# Minibinder design against serine acetyltransferase

A loop tyrosine, flanked by a histidine and an arginine, marks this site on serine acetyltransferase from Acidaminococcus fermentans. The binder is a helical, 71-residue minibinder. All structures and binding changes here are computational predictions, not observations.

Target sequence: MKITGIKLIDSFGMSLIKVYNHSLYWKMRAIVVNPRSKYPKIIKCIFLIFIKIMDEYHCAFIGTGIGYGAHFDSPPRLPHGLNGIVIHERTYFGKNCTILHQVTFGGTVRNGVPIAPVCGDNCLFGAGSKILGGVTIGNNVKVGANAVVTTDMPDNVTCVGIPAKIVKRGN

Starting binder: SDDDDEEIFEEQRYYMRIRFRRYLKKKGYSPEQIEELLAKTSDKEIVEVLKKEYGDNDPLLEFMESYFKNQ

In silico complex, binder last:
Amino acid sequence: MKITGIKLIDSFGMSLIKVYNHSLYWKMRAIVVNPRSKYPKIIKCIFLIFIKIMDEYHCAFIGTGIGYGAHFDSPPRLPHGLNGIVIHERTYFGKNCTILHQVTFGGTVRNGVPIAPVCGDNCLFGAGSKILGGVTIGNNVKVGANAVVTTDMPDNVTCVGIPAKIVKRGN
Amino acid sequence: SDDDDEEIFEEQRYYMRIRFRRYLKKKGYSPEQIEELLAKTSDKEIVEVLKKEYGDNDPLLEFMESYFKNQ
């Protein structure tokens, strides 16, 4: 991307635009969402402000609050950073999930209680996919690009389409 | 504040029970058995079972255990 056409100024400008450090973001987030972390609340608030600025800069929303937030058993892999990722604060992820850009995890209300998707281990969520409601996604599930998942998915399947259908079983 | 603590407890409890459901599924329980066990297993018992699976340093389980000690 060219901003001014002057290589040095454009390189510095691109550095300012691409402000995302995956390791730093998830380390700070782990501190913020952990109600037992040693940091004072004021420091967690400062970290939260940084996280929210990073989210907003990338048109993202990773449901994060002080002492709570979308749960990750381990930090996810984000091959395209935060770009356009929206995650409801009650979403649950197992270990080693990969989330591409423009993916949405949307919640609903069941019996007056907000709920959101529950995802297992080793899932891949393809670019632009939507995982909606209180659905349960099993372990080792692959969600195709732009798929819209509104029903539960068992372990070890690949699903695609709108609405998403299983096209492969057994991984 | 106390209101913040109760809200945080409810959020952590929500995730803990999701973990218990996943644990029971891993152990081979049927969906019907899982729902029955979720209904009759206390939060304290769930923490004890899950600590064996997730270890003593899990932030969620440490929070839940500390909360129960302070009751």

Binder helix 1 runs from the target's Pro35 past that tyrosine, Tyr92, while helix 4 lies beside the target's Arg36. Mutations are always in the binder.

## 1. Positions 25 and 63

The mutations are lysine 25 to glutamine and phenylalanine 63 to methionine. Lys25 forms a salt bridge with target Asp155, and Phe63 rests against target Pro35 and Arg36. The pair may render the binder less potent than the starting design, which is kept. Met63 preserves the packing but Gln25 finds no steady partner, so the lost bridge is a plausible cause.

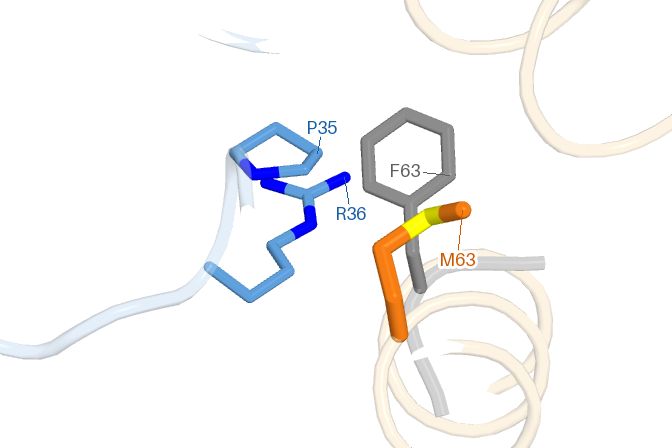
Phenylalanine 63 to methionine beside Pro35 and Arg36, with the old side chain gray, the new one orange and target residues blue. Throughout, dashed lines are the polar contacts of just the one model drawn; only those that persist from model to model count as bonds in the text.

## 2. Positions 8, 22, 25 and 62

This variant combines isoleucine 8 to threonine, arginine 22 to valine, lysine 25 to leucine and glutamate 62 to tyrosine. On the target, Ile8 touches Pro35 and Gly67; Arg22 meets Asp73, Asp121 and Tyr92; Lys25 pairs with Asp155; and Glu62 grazes Arg36. Grafting these onto the starting design greatly loosens its predicted grip. No reliable pose emerges, perhaps because the positive charges facing the aspartates are gone.

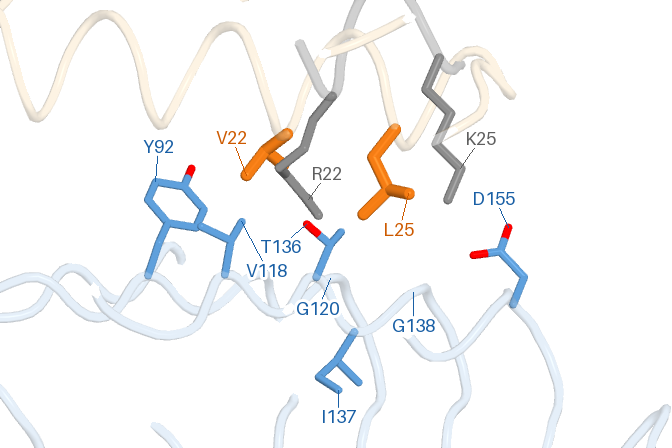
Arginine 22 to valine and lysine 25 to leucine near target Tyr92, Val118 and Asp155.

## 3. Positions 12 and 62

Glutamine 12 to tyrosine accompanies glutamate 62 to tyrosine. Gln12 touches target Pro35 and hydrogen-bonds to the Gly67 backbone, while Glu62 skims Arg36. What the pair does to predicted binding is weaken it. Tyr12 bonds to the target's Val33 backbone instead, and Tyr62 lies against Arg36. The binder loses contacts at Ile8, Glu11 and Ser66, suggesting that the bulky rings displace their neighbors.

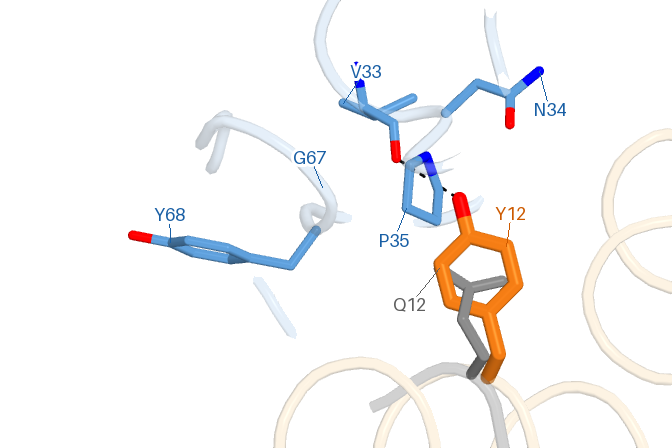
Glutamine 12 to tyrosine near target Val33, Pro35 and Gly67.

## 4. Positions 18 and 62

Here isoleucine 18 to leucine and glutamate 62 to phenylalanine are examined. Ile18 sits against target Tyr92 and Val118; Glu62 hardly reaches Arg36. Modelled binding is sharply diminished, and the placement becomes uncertain. Leucine's different branching may fit poorly, though the ring at 62 could equally be responsible.

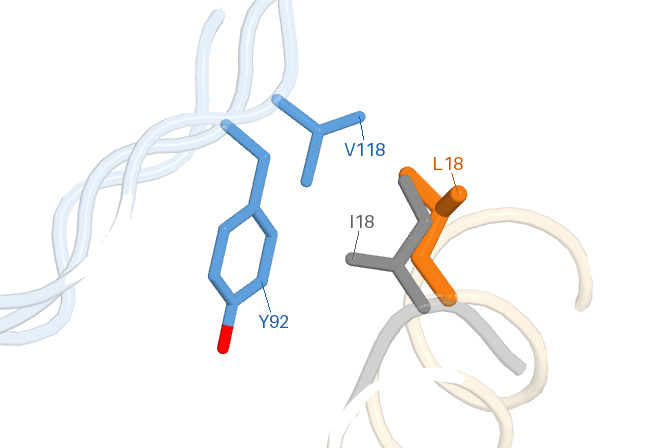
Isoleucine 18 to leucine beside target Tyr92 and Val118.

## 5. Position 15

The mutation is tyrosine 15 to phenylalanine. Tyr15 lies against target His71, Arg90 and Tyr92 and hydrogen-bonds to the backbone of Gly69 and Glu89. The variant is predicted to bind far more avidly and becomes the best design so far. Phe15 keeps the packing and extends it to target Gly69 and Ala70. The hydroxyl's bonds may not have repaid the cost of taking it out of water, and a plain ring may seat more snugly.

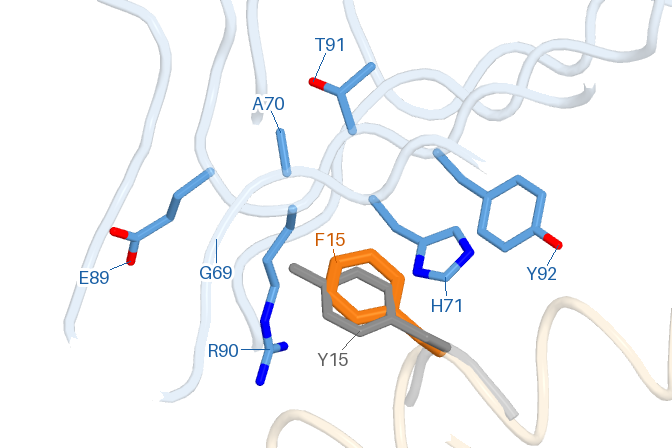
Tyrosine 15 to phenylalanine among target Gly69, Ala70, His71, Arg90 and Tyr92.

## 6. Position 66

Serine 66 to aspartate replaces a residue that touches and hydrogen-bonds to target Arg36. It may leave the binder about equally potent, and is not carried forward. Asp66 forms a salt bridge with the same arginine, apparently an even trade.

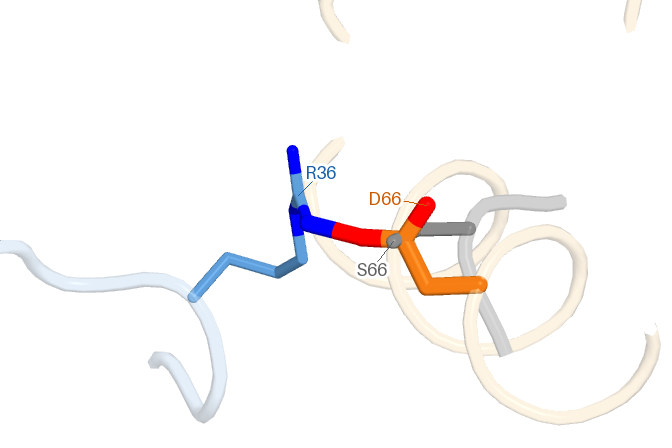
Serine 66 to aspartate beside target Arg36.

## 7. Positions 11, 19, 22 and 63

The mutations are glutamate 11 to arginine, arginine 19 to methionine, arginine 22 to tyrosine and phenylalanine 63 to asparagine. On the target, Glu11 meets Tyr68 and Arg90; Arg19 engages His71, Asp73 and Tyr92; Arg22 meets Tyr92 and Asp121; and Phe63 covers Pro35 and Arg36. Grafting them onto the best design so far loosens its computed grip.

Arg11 pairs with target Glu89 but sits near the like-charged Arg90. Met19 retains only the Tyr92 packing. Tyr22 adds packing and backbone hydrogen bonds around target Gly120, and Asn63 bonds to Asn34. These gains seemingly cannot offset the lost salt bridges.

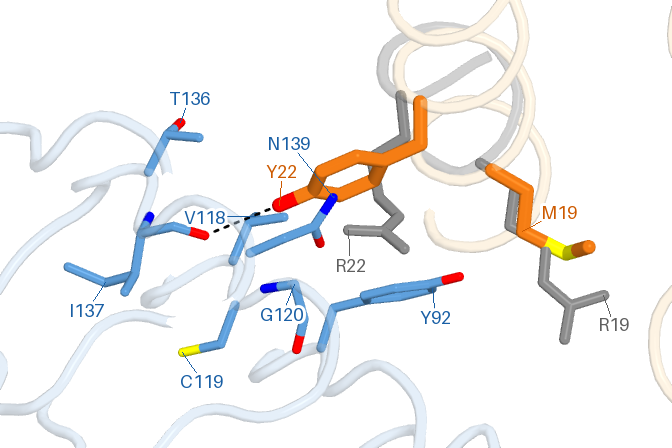
Arginine 22 to tyrosine and arginine 19 to methionine near target Tyr92, Val118 and Gly120.

## 8. Position 54

Tyrosine 54 to phenylalanine alters a helix 3 residue that just brushes target Tyr92. Its predicted effect is to leave binding much as it is, so Tyr54 stays. Phe54 has no steady contact. Binder Arg19 also loses its polar contacts, and it is unclear why this costs so little.

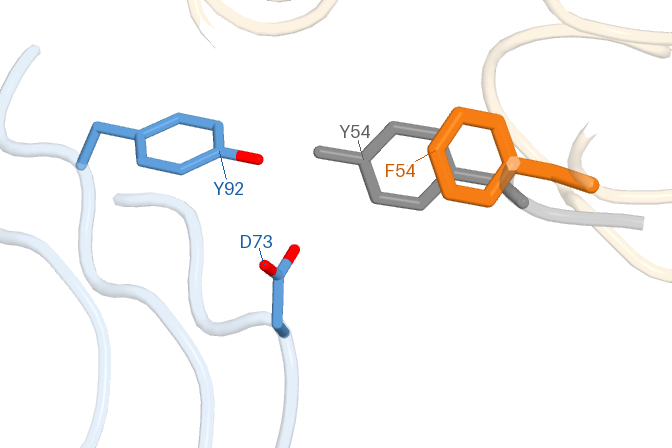
Tyrosine 54 to phenylalanine near target Asp73 and Tyr92.

## 9. Position 12

Here glutamine 12 to asparagine is examined, shortening the side chain that meets target Pro35 and Gly67. Predicted binding is essentially unaffected, and Gln12 stays. Asn12 keeps the backbone bond but leaves Pro35. New contacts between binder Glu7 and target Tyr68 may offset this and other losses.

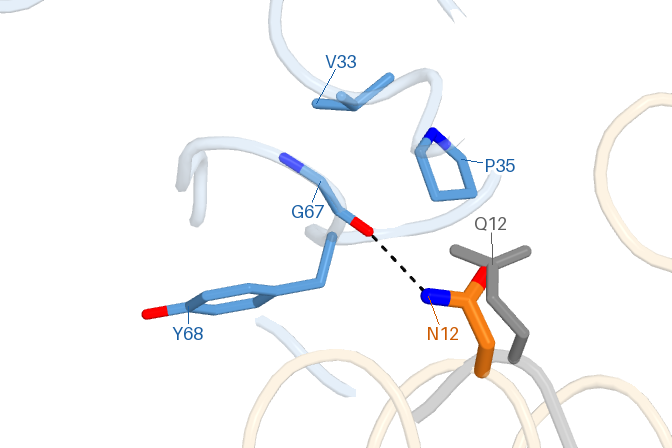
Glutamine 12 to asparagine near target Pro35, Gly67 and Tyr68.

## 10. Positions 15, 54, 62 and 66

This variant carries phenylalanine 15 to glutamate, tyrosine 54 to phenylalanine, glutamate 62 to aspartate and serine 66 to alanine. Phe15 nestles among target Gly69, Ala70, His71, Arg90 and Tyr92. Tyr54 grazes Tyr92, Glu62 grazes Arg36, and Ser66 bonds to Arg36. The variant is expected to bind far less avidly than the best design so far. It has no dependable pose; a charge replacing the ring at 15 is the main suspect.

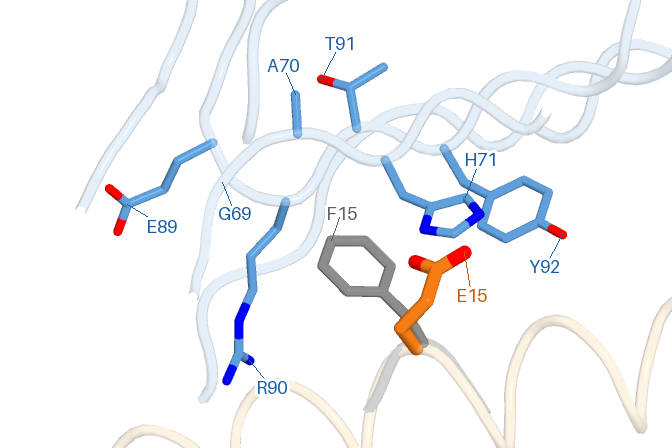
Phenylalanine 15 to glutamate, laid onto the earlier design's pose, near target His71, Arg90 and Tyr92.

## 11. Positions 14 and 60

Tyrosine 14 to aspartate comes with leucine 60 to valine. Tyr14 rests on target Arg90 and Ile115, while Leu60 lightly touches His71. The pair may render the binder much less potent, and its position cannot be modelled confidently. Aspartate probably cannot replace the ring's broad surface, and valine may also disturb helix 4.

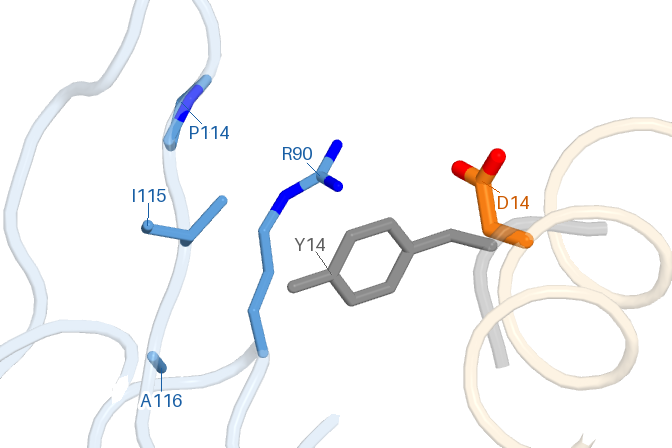
Tyrosine 14 to aspartate near target Arg90 and Ile115.

## 12. Positions 3 and 12

The mutations are aspartate 3 to glutamate and glutamine 12 to histidine. Asp3 has no steady partner; Gln12 meets target Pro35 and Gly67. Grafting both on improves the predicted grip, giving a new best design so far. Glu3 remains free, and His12 touches Pro35 without the Gly67 bond. A compact ring may suit the proline, but the contacts do not clearly explain the gain.

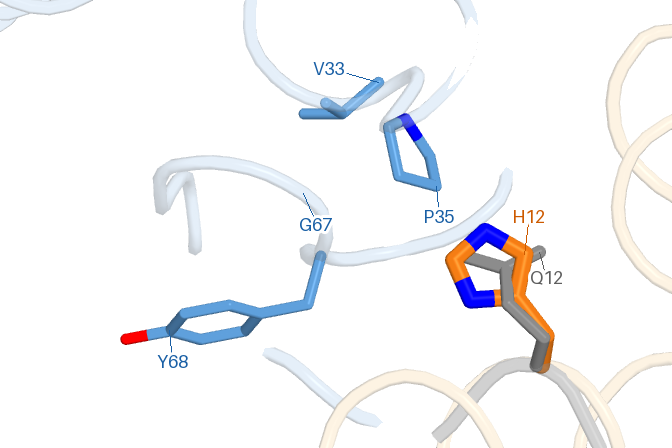
Glutamine 12 to histidine near target Pro35 and Gly67.

## 13. Positions 4, 5, 48 and 70

This variant combines aspartate 4 to glutamate, aspartate 5 to glutamate, glutamate 48 to lysine and asparagine 70 to serine. None of these residues steadily touches the target in the best design so far. What the set does to modelled binding is strengthen it, and all are carried forward. Glu4 forms a salt bridge with target Lys41 and Glu5 with Arg36, while Lys48 and Ser70 make no lasting contact. Glutamate's longer reach is a likely, though not isolated, explanation.

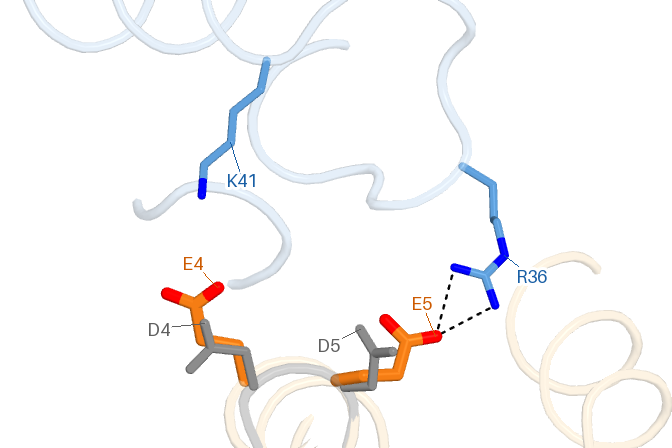
Aspartate 4 to glutamate and aspartate 5 to glutamate near target Arg36 and Lys41.

## 14. Positions 59 and 66

Here proline 59 to isoleucine and serine 66 to lysine are examined. Pro59 skims target Asn34, and Ser66 bonds to Arg36. Predicted binding is diminished, so neither is kept. Ile59 settles against Asn34, but Lys66 loses Arg36, plausibly through charge repulsion.

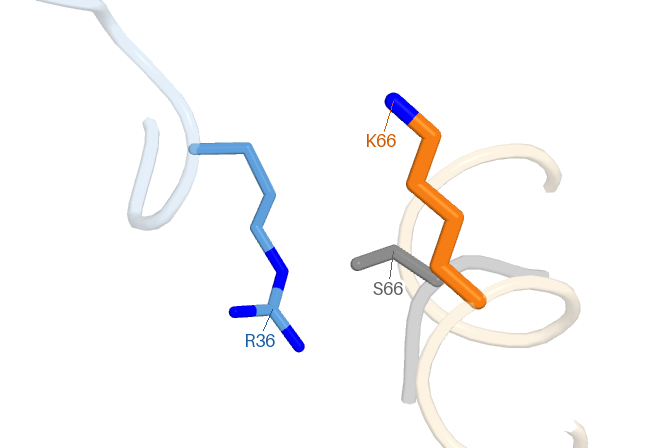
Serine 66 to lysine beside target Arg36.

## 15. Position 15

Phenylalanine 15 to aspartate replaces the ring lying among target Gly69, Ala70, His71, Arg90 and Tyr92. The variant is predicted to bind far less avidly than the best design so far. No trustworthy pose remains. A short, charged side chain presumably leaves this pocket unfilled and is costly to bury.

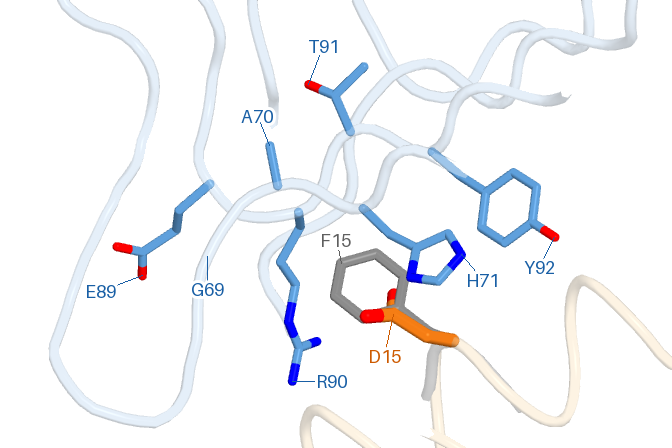
Phenylalanine 15 to aspartate, laid onto the earlier design's pose, near target His71, Arg90 and Tyr92.

## 16. Positions 8 and 11

Isoleucine 8 to leucine accompanies glutamate 11 to lysine. Ile8 touches target Pro35 and Gly67; Glu11 touches Tyr68 and pairs with Arg90. The pair may leave the binder about equally potent, and is not kept. Leu8 trades Pro35 for Tyr68, and Lys11 loses the salt bridge. A new bond from binder His12 to the target's Gly67 backbone may compensate.

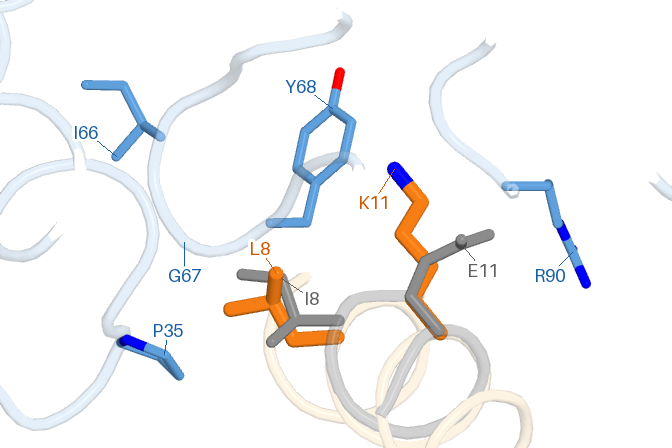
Isoleucine 8 to leucine and glutamate 11 to lysine near target Pro35, Tyr68 and Arg90.

## The final design

Variant 13, which includes the mutations of variants 5 and 12, is the overall best. It has a confidently modelled interface and is predicted to bind far better than the start.

Final binder: SDEEEEEIFEEHRYFMRIRFRRYLKKKGYSPEQIEELLAKTSDKEIVKVLKKEYGDNDPLLEFMESYFKSQ

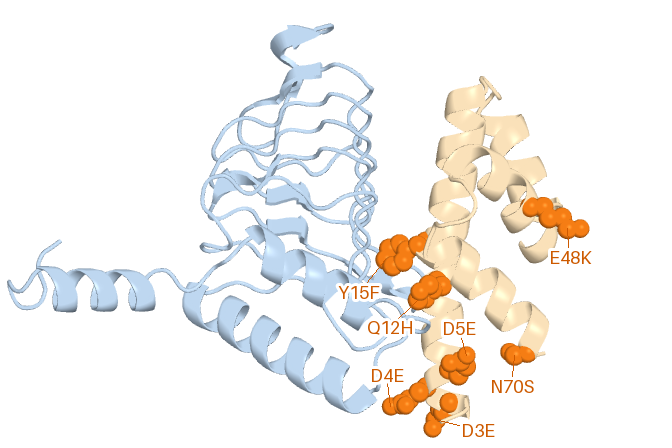
The final complex, with the target pale blue, the binder pale orange and side chains that differ from the start as orange spheres.

## What the target wants

The predictions most clearly favor phenylalanine at binder position 15, between target His71, Arg90 and Tyr92, over tyrosine and especially over an acid. Evidence from combined mutations supports keeping Tyr14 and Ile18 alongside it, with His12 and Phe63 against target Pro35.

Around this core, the predictions favor complementary charge. Binder Arg19, Arg22 and Lys25 face target Asp73, Asp121 and Asp155, while binder Glu4 and Glu5 reach target Lys41 and Arg36. Position 66 accepts serine or aspartate, and positions 8, 11 and 54 show some latitude. Combinations that strip the positive charges, put an aromatic ring at 62 or place lysine at 66 fare worse and are best avoided.